Mutating a nanobody against a putative transcriptional regulator from Enterobacterales

The starting design is a nanobody set against a largely helical surface of a putative transcriptional regulator from Enterobacterales. Every structure and binding effect described here is computed, not measured.

Target: MKRDSFTNGVIDQTLHWIDENIHERVTLDDLARKTGYSKWHFQRLFYARMSITAASYIRNAKLMRSVIDLKFSDRNIISIAEKYGFSSQQSYTRTFKHVMKCTPSLCRTRCDSSLTDMAPGDVCKACRQMFSHDE

Starting nanobody: QVQLVESGGGLVQAGGSLRLSCTASGYTSGIDDMAWYRQAPGKERELVAAISRSGETIYADSVKGRFTISRDNTKNTVSLQMDSLKPEDTAVYYCNAWREIRGDDDYEPFWGQGTQVTVSS

Predicted starting complex, target first:
């Protein structure tokens, strides 16, 4: 057997749930509880399916979502970091830069002039390209 | 910087046994769980077995009852005892280890270079 299709189906359901609920508190504990696996077991199965841990997936999704706040609100970066559960602006900025390859400040100010024609999830093509499946 | 070195692969007849071993060396502080993956030609890499620091285990359905994962935390060594081998078990087997990232409920993965297991009929 090449793979466990039941387990992959369970993991795929959690992906949909994450996407639908990213604005709410989404934690690894919640996902594990939803699937009935221990947190460790869930992370291992998620990683086997996705080649990225569930914790990293959630963090990356929150960073992508924060781009909307950067582009379409006047919220200060500290407030955005707090909204998405980062312990500090420094932690948010470091993590954002690592994943997105630009700082939150640069992302906010450096815009394609055609951004108004983009879907909310595509606000910054540079950031979206840096976020997409790098490995 | 963690280095994972696999050993124990080779050629074996169907129904036979092999024992894979993997030792983590280098900067091993914080290594939490260890696992074996395998990849057959033209197929995606798949999880075979994993074992947590506390001894909780996971096995792929295809290997349950035939394979046993074990670890020695004092030597940072994980082993995979493979019994009743089938031609379908032919693959490159990769050792994997996770280092805990403090404060994040997350892990940094490390991989070995792989060891070939070939099961002839």
């Amino acid at each position: 057997m090449k793979r466990d299709s039941f387990t992959n189906g369970v993991i795929d359901q959690t992906l949909h749930w994450i996407d639908e609920n990213i604005h709410e508190r989404v934690t690894l504990d919640d996902l594990a509880r939803k699937t009935g696996y221990s947190k460790w077991h869930f992370q291992r199965l998620f990683y086997a399916r996705m080649s990225i841990t569930a914790a990293s997936y959630i963090r990356n999704a929150k960073l992508m979502r924060s781009v909307i706040d950067l582009k379409f609100s006047d919220r200060n970066i500290i407030s955005i970091a707090e909204k998405y559960g980062f312990s500090s602006q420094q932690s948010y900025t470091r993590t954002f830069k690592h994943v997105m390859k630009c700082t939150p400040s640069l992302c906010r100010t450096r815009c394609d002039s055609s951004l108004t024609d983009m879907a909310p999830g595509d606000v910054c093509k540079a950031c979206r390209q840096m976020f997409s499946h790098d490995e | 910087q963690v280095q994972l070195v696999e050993s124990g692969g080779g050629l074996v007849q169907a129904g036979g046994s092999l024992r894979l071993s993997c030792t983590a060396s280098g900067y091993t502080s914080g290594i939490d769980d260890m696992a074996w993956y395998r990849q057959a030609p033209g197929k995606e890499r798949e999880l075979v077995a994993a074992i947590s620091r506390s001894g909780e285990t996971i096995y792929a359905d295809s290997v349950k009852g035939r394979f046993t994962i074990s670890r020695d935390n004092t030597k940072n060594t994980v082993s995979l005892q493979m019994d009743s081998l089938k031609p379908e078990d032919t693959a490159v087997y990769y050792c994997n280890a996770w280092r805990e990232i403090r404060g994040d409920d997350d892990y940094e993965p490390f991989w070995g270079q792989g060891t070939q297991v070939t099961v002839s009929s």

Residues are numbered sequentially along each chain, without an antibody numbering scheme. The nanobody's CDR2 lies over target W40, while its D33 and N96 make polar contacts with target R44. In CDR3, W98 rests against target Q43, R44 and Y47, and D105 and D106 form salt bridges with target K39 and R59, respectively. Each variant is made from the best design so far, called the reference, and compared with it.

1. The mutations are T to S at position 57, D to F at 106 and Y to F at 107. Binder D106 hydrogen bonds to target T53 and S56, packs against A55 and pairs with R59, whereas binder T57 and Y107 only graze the target. This variant is predicted to be a far weaker binder than the reference. It has no reliable pose. Phenylalanine cannot make aspartate's polar contacts, a likely cause, though three simultaneous mutations leave the blame uncertain.

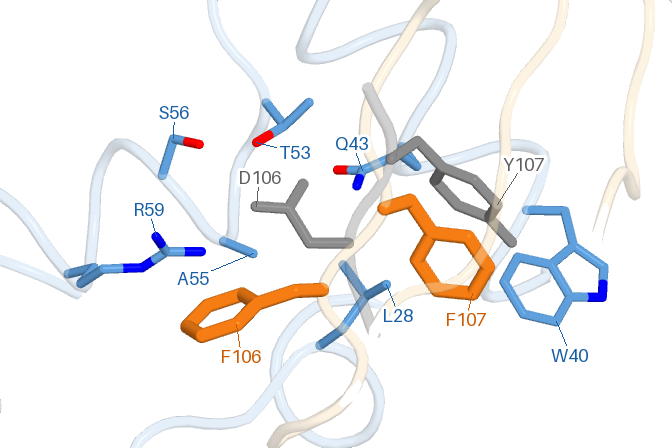
D to F at 106 and Y to F at 107 near target Q43, T53, S56 and R59, with old side chains gray, new ones orange and target residues blue. The close-ups each come from a single predicted structure, whose polar contacts are dashed; the discussion ignores those that don't recur across predictions.

2. This variant changes D to E at position 33, I to F at 51 and N to E at 96. In CDR1, D33 hydrogen bonds to target W40 and pairs with target R44. Binder N96 also hydrogen bonds to that arginine, and I51 brushes the tryptophan. In the model, the variant greatly underperforms the reference. No convincing complex forms. Glutamate suits arginine in charge, but two longer acids may crowd the site, or the phenylalanine may disturb CDR2.

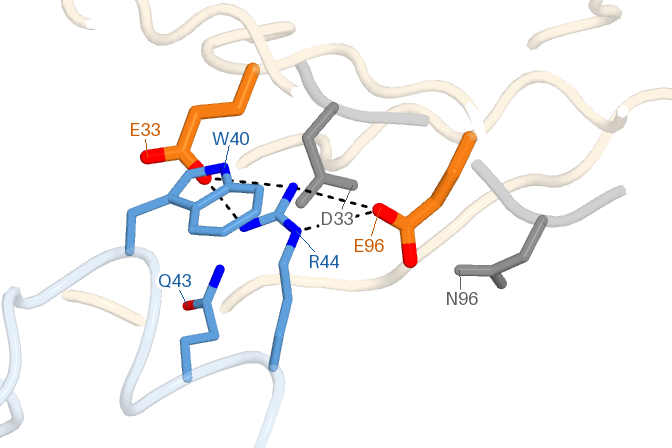
D to E at 33 and N to E at 96, with target W40, Q43 and R44.

3. Here D to E at position 33 is combined with E to Q at 56 and Y to L at 107. Binder D33 contacts target W40 and R44, binder E56 hydrogen bonds to target S38 and lies against W40, and binder Y107 is peripheral. If tested, the variant is expected to come out far behind the reference. Its placement is uncertain. Glutamate at 33 is shared with variant 2, suggesting that its extra length fits poorly, but it is never tested alone.

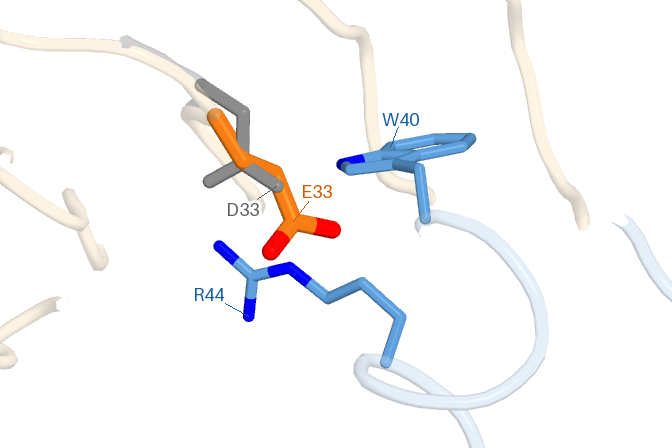
D to E at 33, laid onto the earlier design's pose beside target W40 and R44.

4. The mutations are I to L at position 58, D to G at 106 and Y to L at 107. Binder I58 packs against target W40, H41 and R44, D106 holds its polar contacts, and Y107 skims target Q43 and T53. Predicted association is strongly disfavored relative to the reference. The model finds no dependable binding mode. Glycine removes the side chain at 106 and may loosen the loop, although either leucine could contribute.

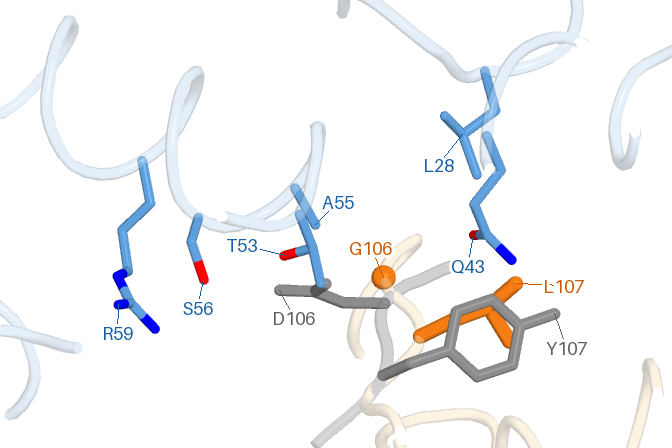
D to G at 106 and Y to L at 107, with target L28, Q43, T53, S56 and R59.

5. This variant carries S to E at position 52, N to S at 96 and D to Y at 106. The original residues contact target W40, target R44 and the target patch from T53 to R59, respectively. On this prediction, the mutations would make binding much weaker. Again no pose is trustworthy. Three contact points change together, so the cause cannot be assigned.

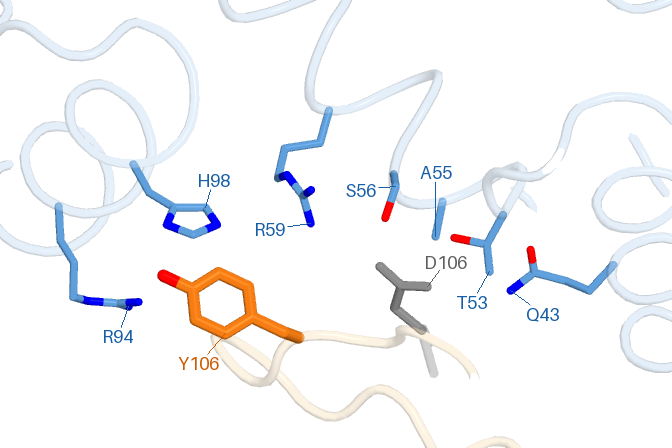
D to Y at 106, laid onto the earlier design's pose near target T53, A55, S56 and R59.

6. The mutations are I to L at position 51, W to Y at 98 and D to E at 105. Binder I51 grazes target W40, and W98 covers target Q43, R44 and Y47. Binder D105 touches target L28, K39 and Q43 and sits near the like charge of D29. The model expects binding to hold about level, and the reference stays. Binder Y98 keeps target R44 and Y47, while binder E105 moves to target T27. The salt bridges to target K39 and R59 disappear, and binder D61 gains one with target R3. Gains and losses may cancel, but neither original bridge appears indispensable.

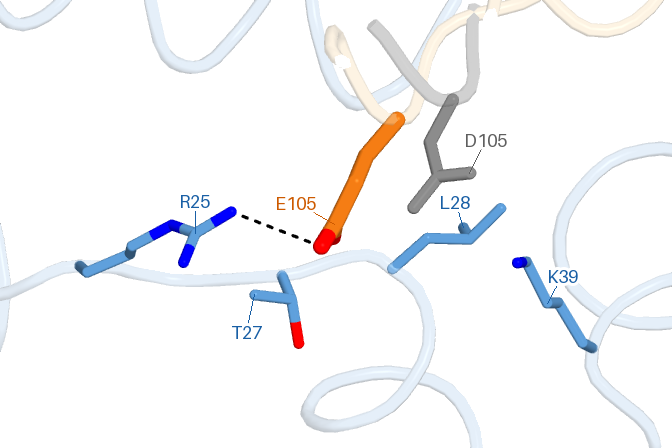
D to E at 105, with target R25, T27, L28 and K39.

7. The single mutation is D to A at position 106, replacing the residue that contacts target T53, A55, S56 and R59. The variant is computed to be much the weaker binder. No credible pose remains. This isolates D106 and could account for variants 1, 4 and 5. Since variant 6 tolerates losing the bridge to target R59, the hydrogen bonds to target T53 and S56 probably matter more.

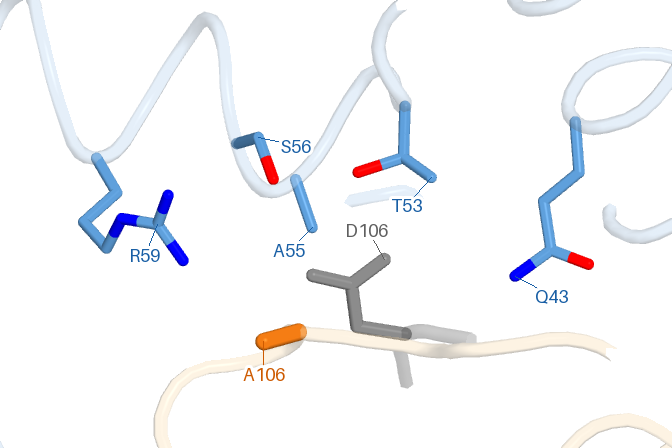
D to A at 106, with target T53, A55, S56 and R59.

8. The mutation is W to M at position 98, where the indole lies against target Q43, R44 and Y47. This variant outperforms the reference in predicted binding and becomes the new reference. Methionine itself packs only against target Y47, while binder L47 gains contact with target R44 and binder D61 pairs with target R3. A slimmer, flexible side chain may let the surfaces settle together better.

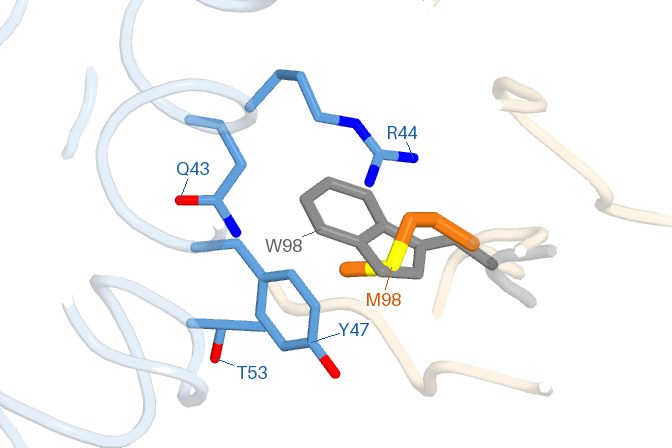
W to M at 98, with target Q43, R44 and Y47.

9. The mutation is M to Y at position 98, where methionine touches target Y47. If tested, this variant should, by the model, come out far behind the reference. Tyrosine contacts both target R44 and Y47, while binder L47 loses the arginine. The contacts do not explain so large a drop, but both aromatics trail methionine, suggesting that a rigid ring fits less well here.

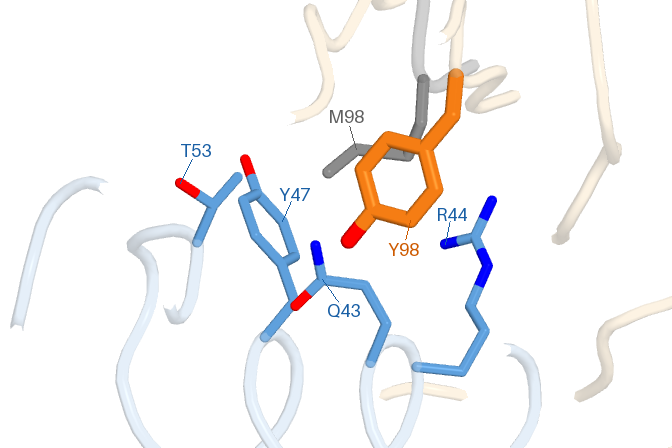
M to Y at 98, with target Q43, R44 and Y47.

10. The mutation is D to S at position 33, where aspartate hydrogen bonds to target W40 and forms a salt bridge with target R44. Modelled association is on par with the reference, which is retained. Serine still packs against the tryptophan and makes side-chain and backbone hydrogen bonds with the arginine, while binder E56 now hydrogen bonds to target W40. These bonds apparently compensate for the lost charge.

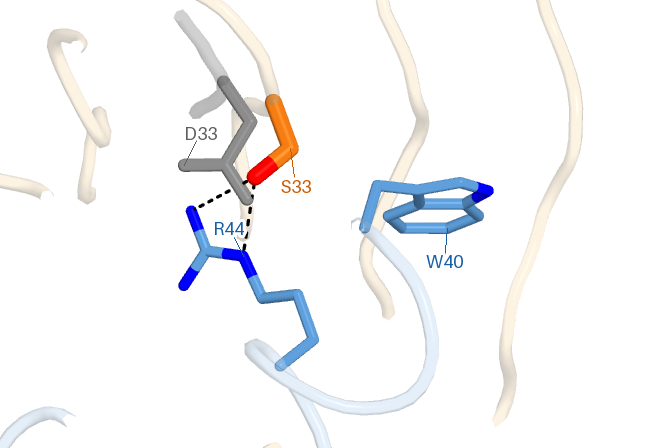
D to S at 33, with target W40 and R44.

11. This variant combines D to S at position 33 with E to R at 108 and P to V at 109. Binder D33 contacts target W40 and R44, E108 has no lasting contact, and P109 rests on target Y47. The mutations are predicted to make binding stronger, and all three are carried into the new reference. Binder S33 bonds as in variant 10, R108 has no stable partner, V109 packs against target Y47, and M98 extends to target Q43 and R44. Since serine alone is neutral, the gain probably involves the CDR3 mutations.

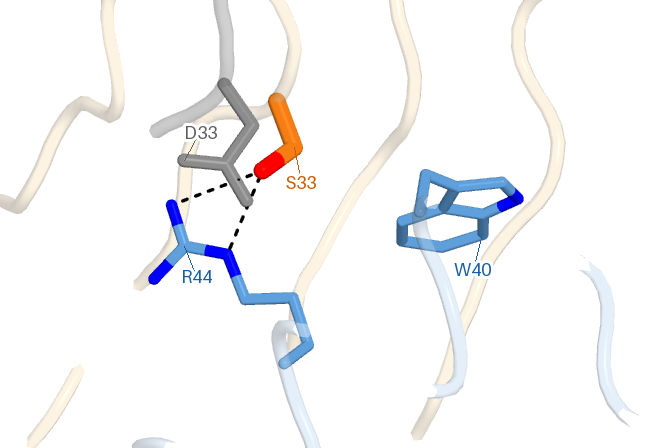
D to S at 33 in the triple variant, with target W40 and R44.

12. The mutation is V to P at position 109, a reversion of a residue that packs against target Y47. The model expects binding to fall. Proline still touches that tyrosine, but binder M98 loses target Q43 and binder D106 loses its hydrogen bond to target S56, although binder D105 regains its bridge to target K39. Valine therefore contributes, perhaps by freeing the backbone to position CDR3. The role of binder R108 remains unresolved.

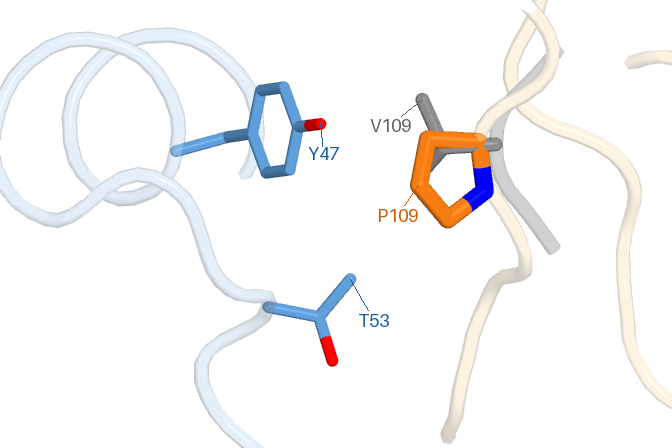
V to P at 109, with target Y47 and T53.

13. The mutations are S to M at position 52, D to W at 105 and D to N at 106. Binder S52 lies against target W40, binder D105 contacts target T27 and L28, and binder D106 hydrogen bonds to target T53 and S56. The variant is predicted to be a far weaker binder than the reference. The pose shifts: binder M52 touches target W40 and H41, and binder W105 lands on target A55 and I58. Binder N106 only brushes target A55, and the loss of those hydrogen bonds is a plausible contributor.

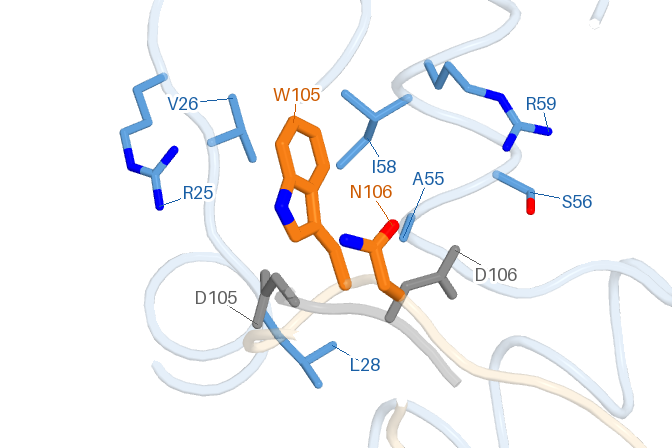
D to W at 105 and D to N at 106, with target L28, A55, S56, I58 and R59.

14. This variant changes A to E at position 35, S to V at 52 and Y to V at 107. Binder A35 grazes target R44, S52 packs against target W40, and Y107 now lies on target L28 and Q43. In the calculation, it greatly underperforms the reference. Binder E35 forms a salt bridge with target R44, but binder S33 and N96 each lose a hydrogen bond to it. Binder V52 only skims target W40 and R44, and binder V107 loses target L28. The new bridge may displace better interactions, though the valines could share the blame.

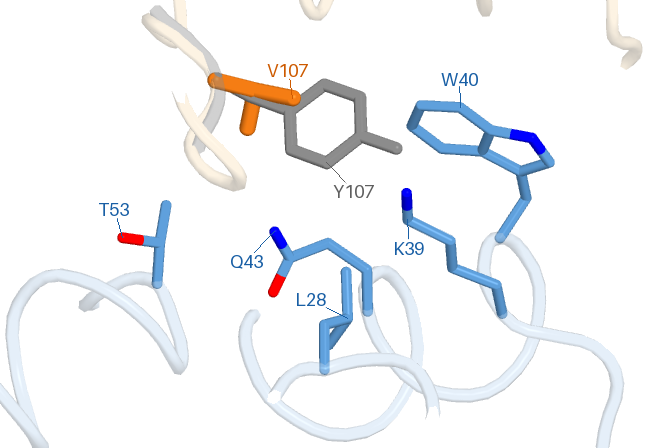
Y to V at 107, with target L28, K39 and Q43.

15. The mutations are S to G at position 33, T to V at 57 and N to Y at 96. Binder S33 and N96 both hydrogen bond to target R44, and T57 lightly touches target W40. If tested, the variant is expected to finish far behind the reference. It has no well-defined pose. Replacing two of the arginine's partners, one with a bulky ring, is a likely cause.

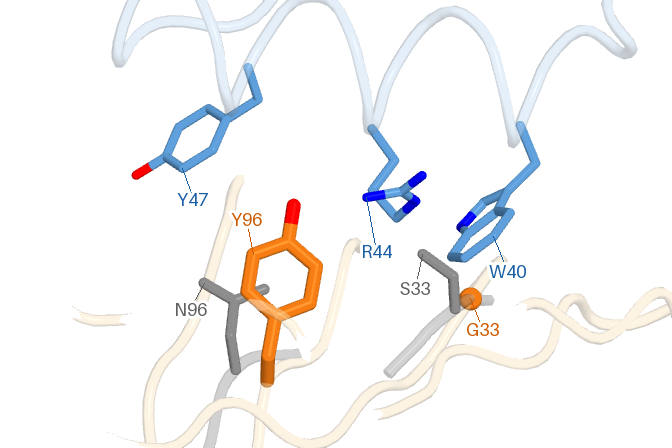
N to Y at 96 and S to G at 33, with target W40, R44 and Y47.

The best design is variant 11, which carries D to S at position 33, W to M at 98, E to R at 108 and P to V at 109. It is predicted to bind far better than the start, with moderate confidence in the modelled interface.

Final nanobody: QVQLVESGGGLVQAGGSLRLSCTASGYTSGIDSMAWYRQAPGKERELVAAISRSGETIYADSVKGRFTISRDNTKNTVSLQMDSLKPEDTAVYYCNAMREIRGDDDYRVFWGQGTQVTVSS

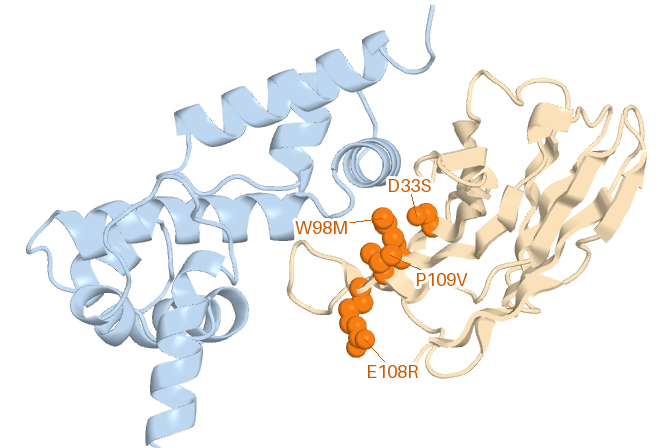
The whole final complex, with the target pale blue, the binder pale orange and side chains that differ from the start as orange spheres.

The predictions favor a binder that keeps aspartate at position 106, hydrogen bonded to target T53 and S56. Around target R44, they favor compact polar partners: serine or aspartate at 33 and asparagine at 96. Target W40 is covered by binder S52, E56 and I58, although these are never tested singly. Against target Y47, flexible methionine at 98 is preferred to an aromatic ring, and valine at 109 to proline. Beyond replacing binder D106, the changes to avoid, on evidence from combined mutations, are longer acids or bulky rings around target R44 and larger residues at binder position 52. An added salt bridge does not by itself signal stronger predicted binding.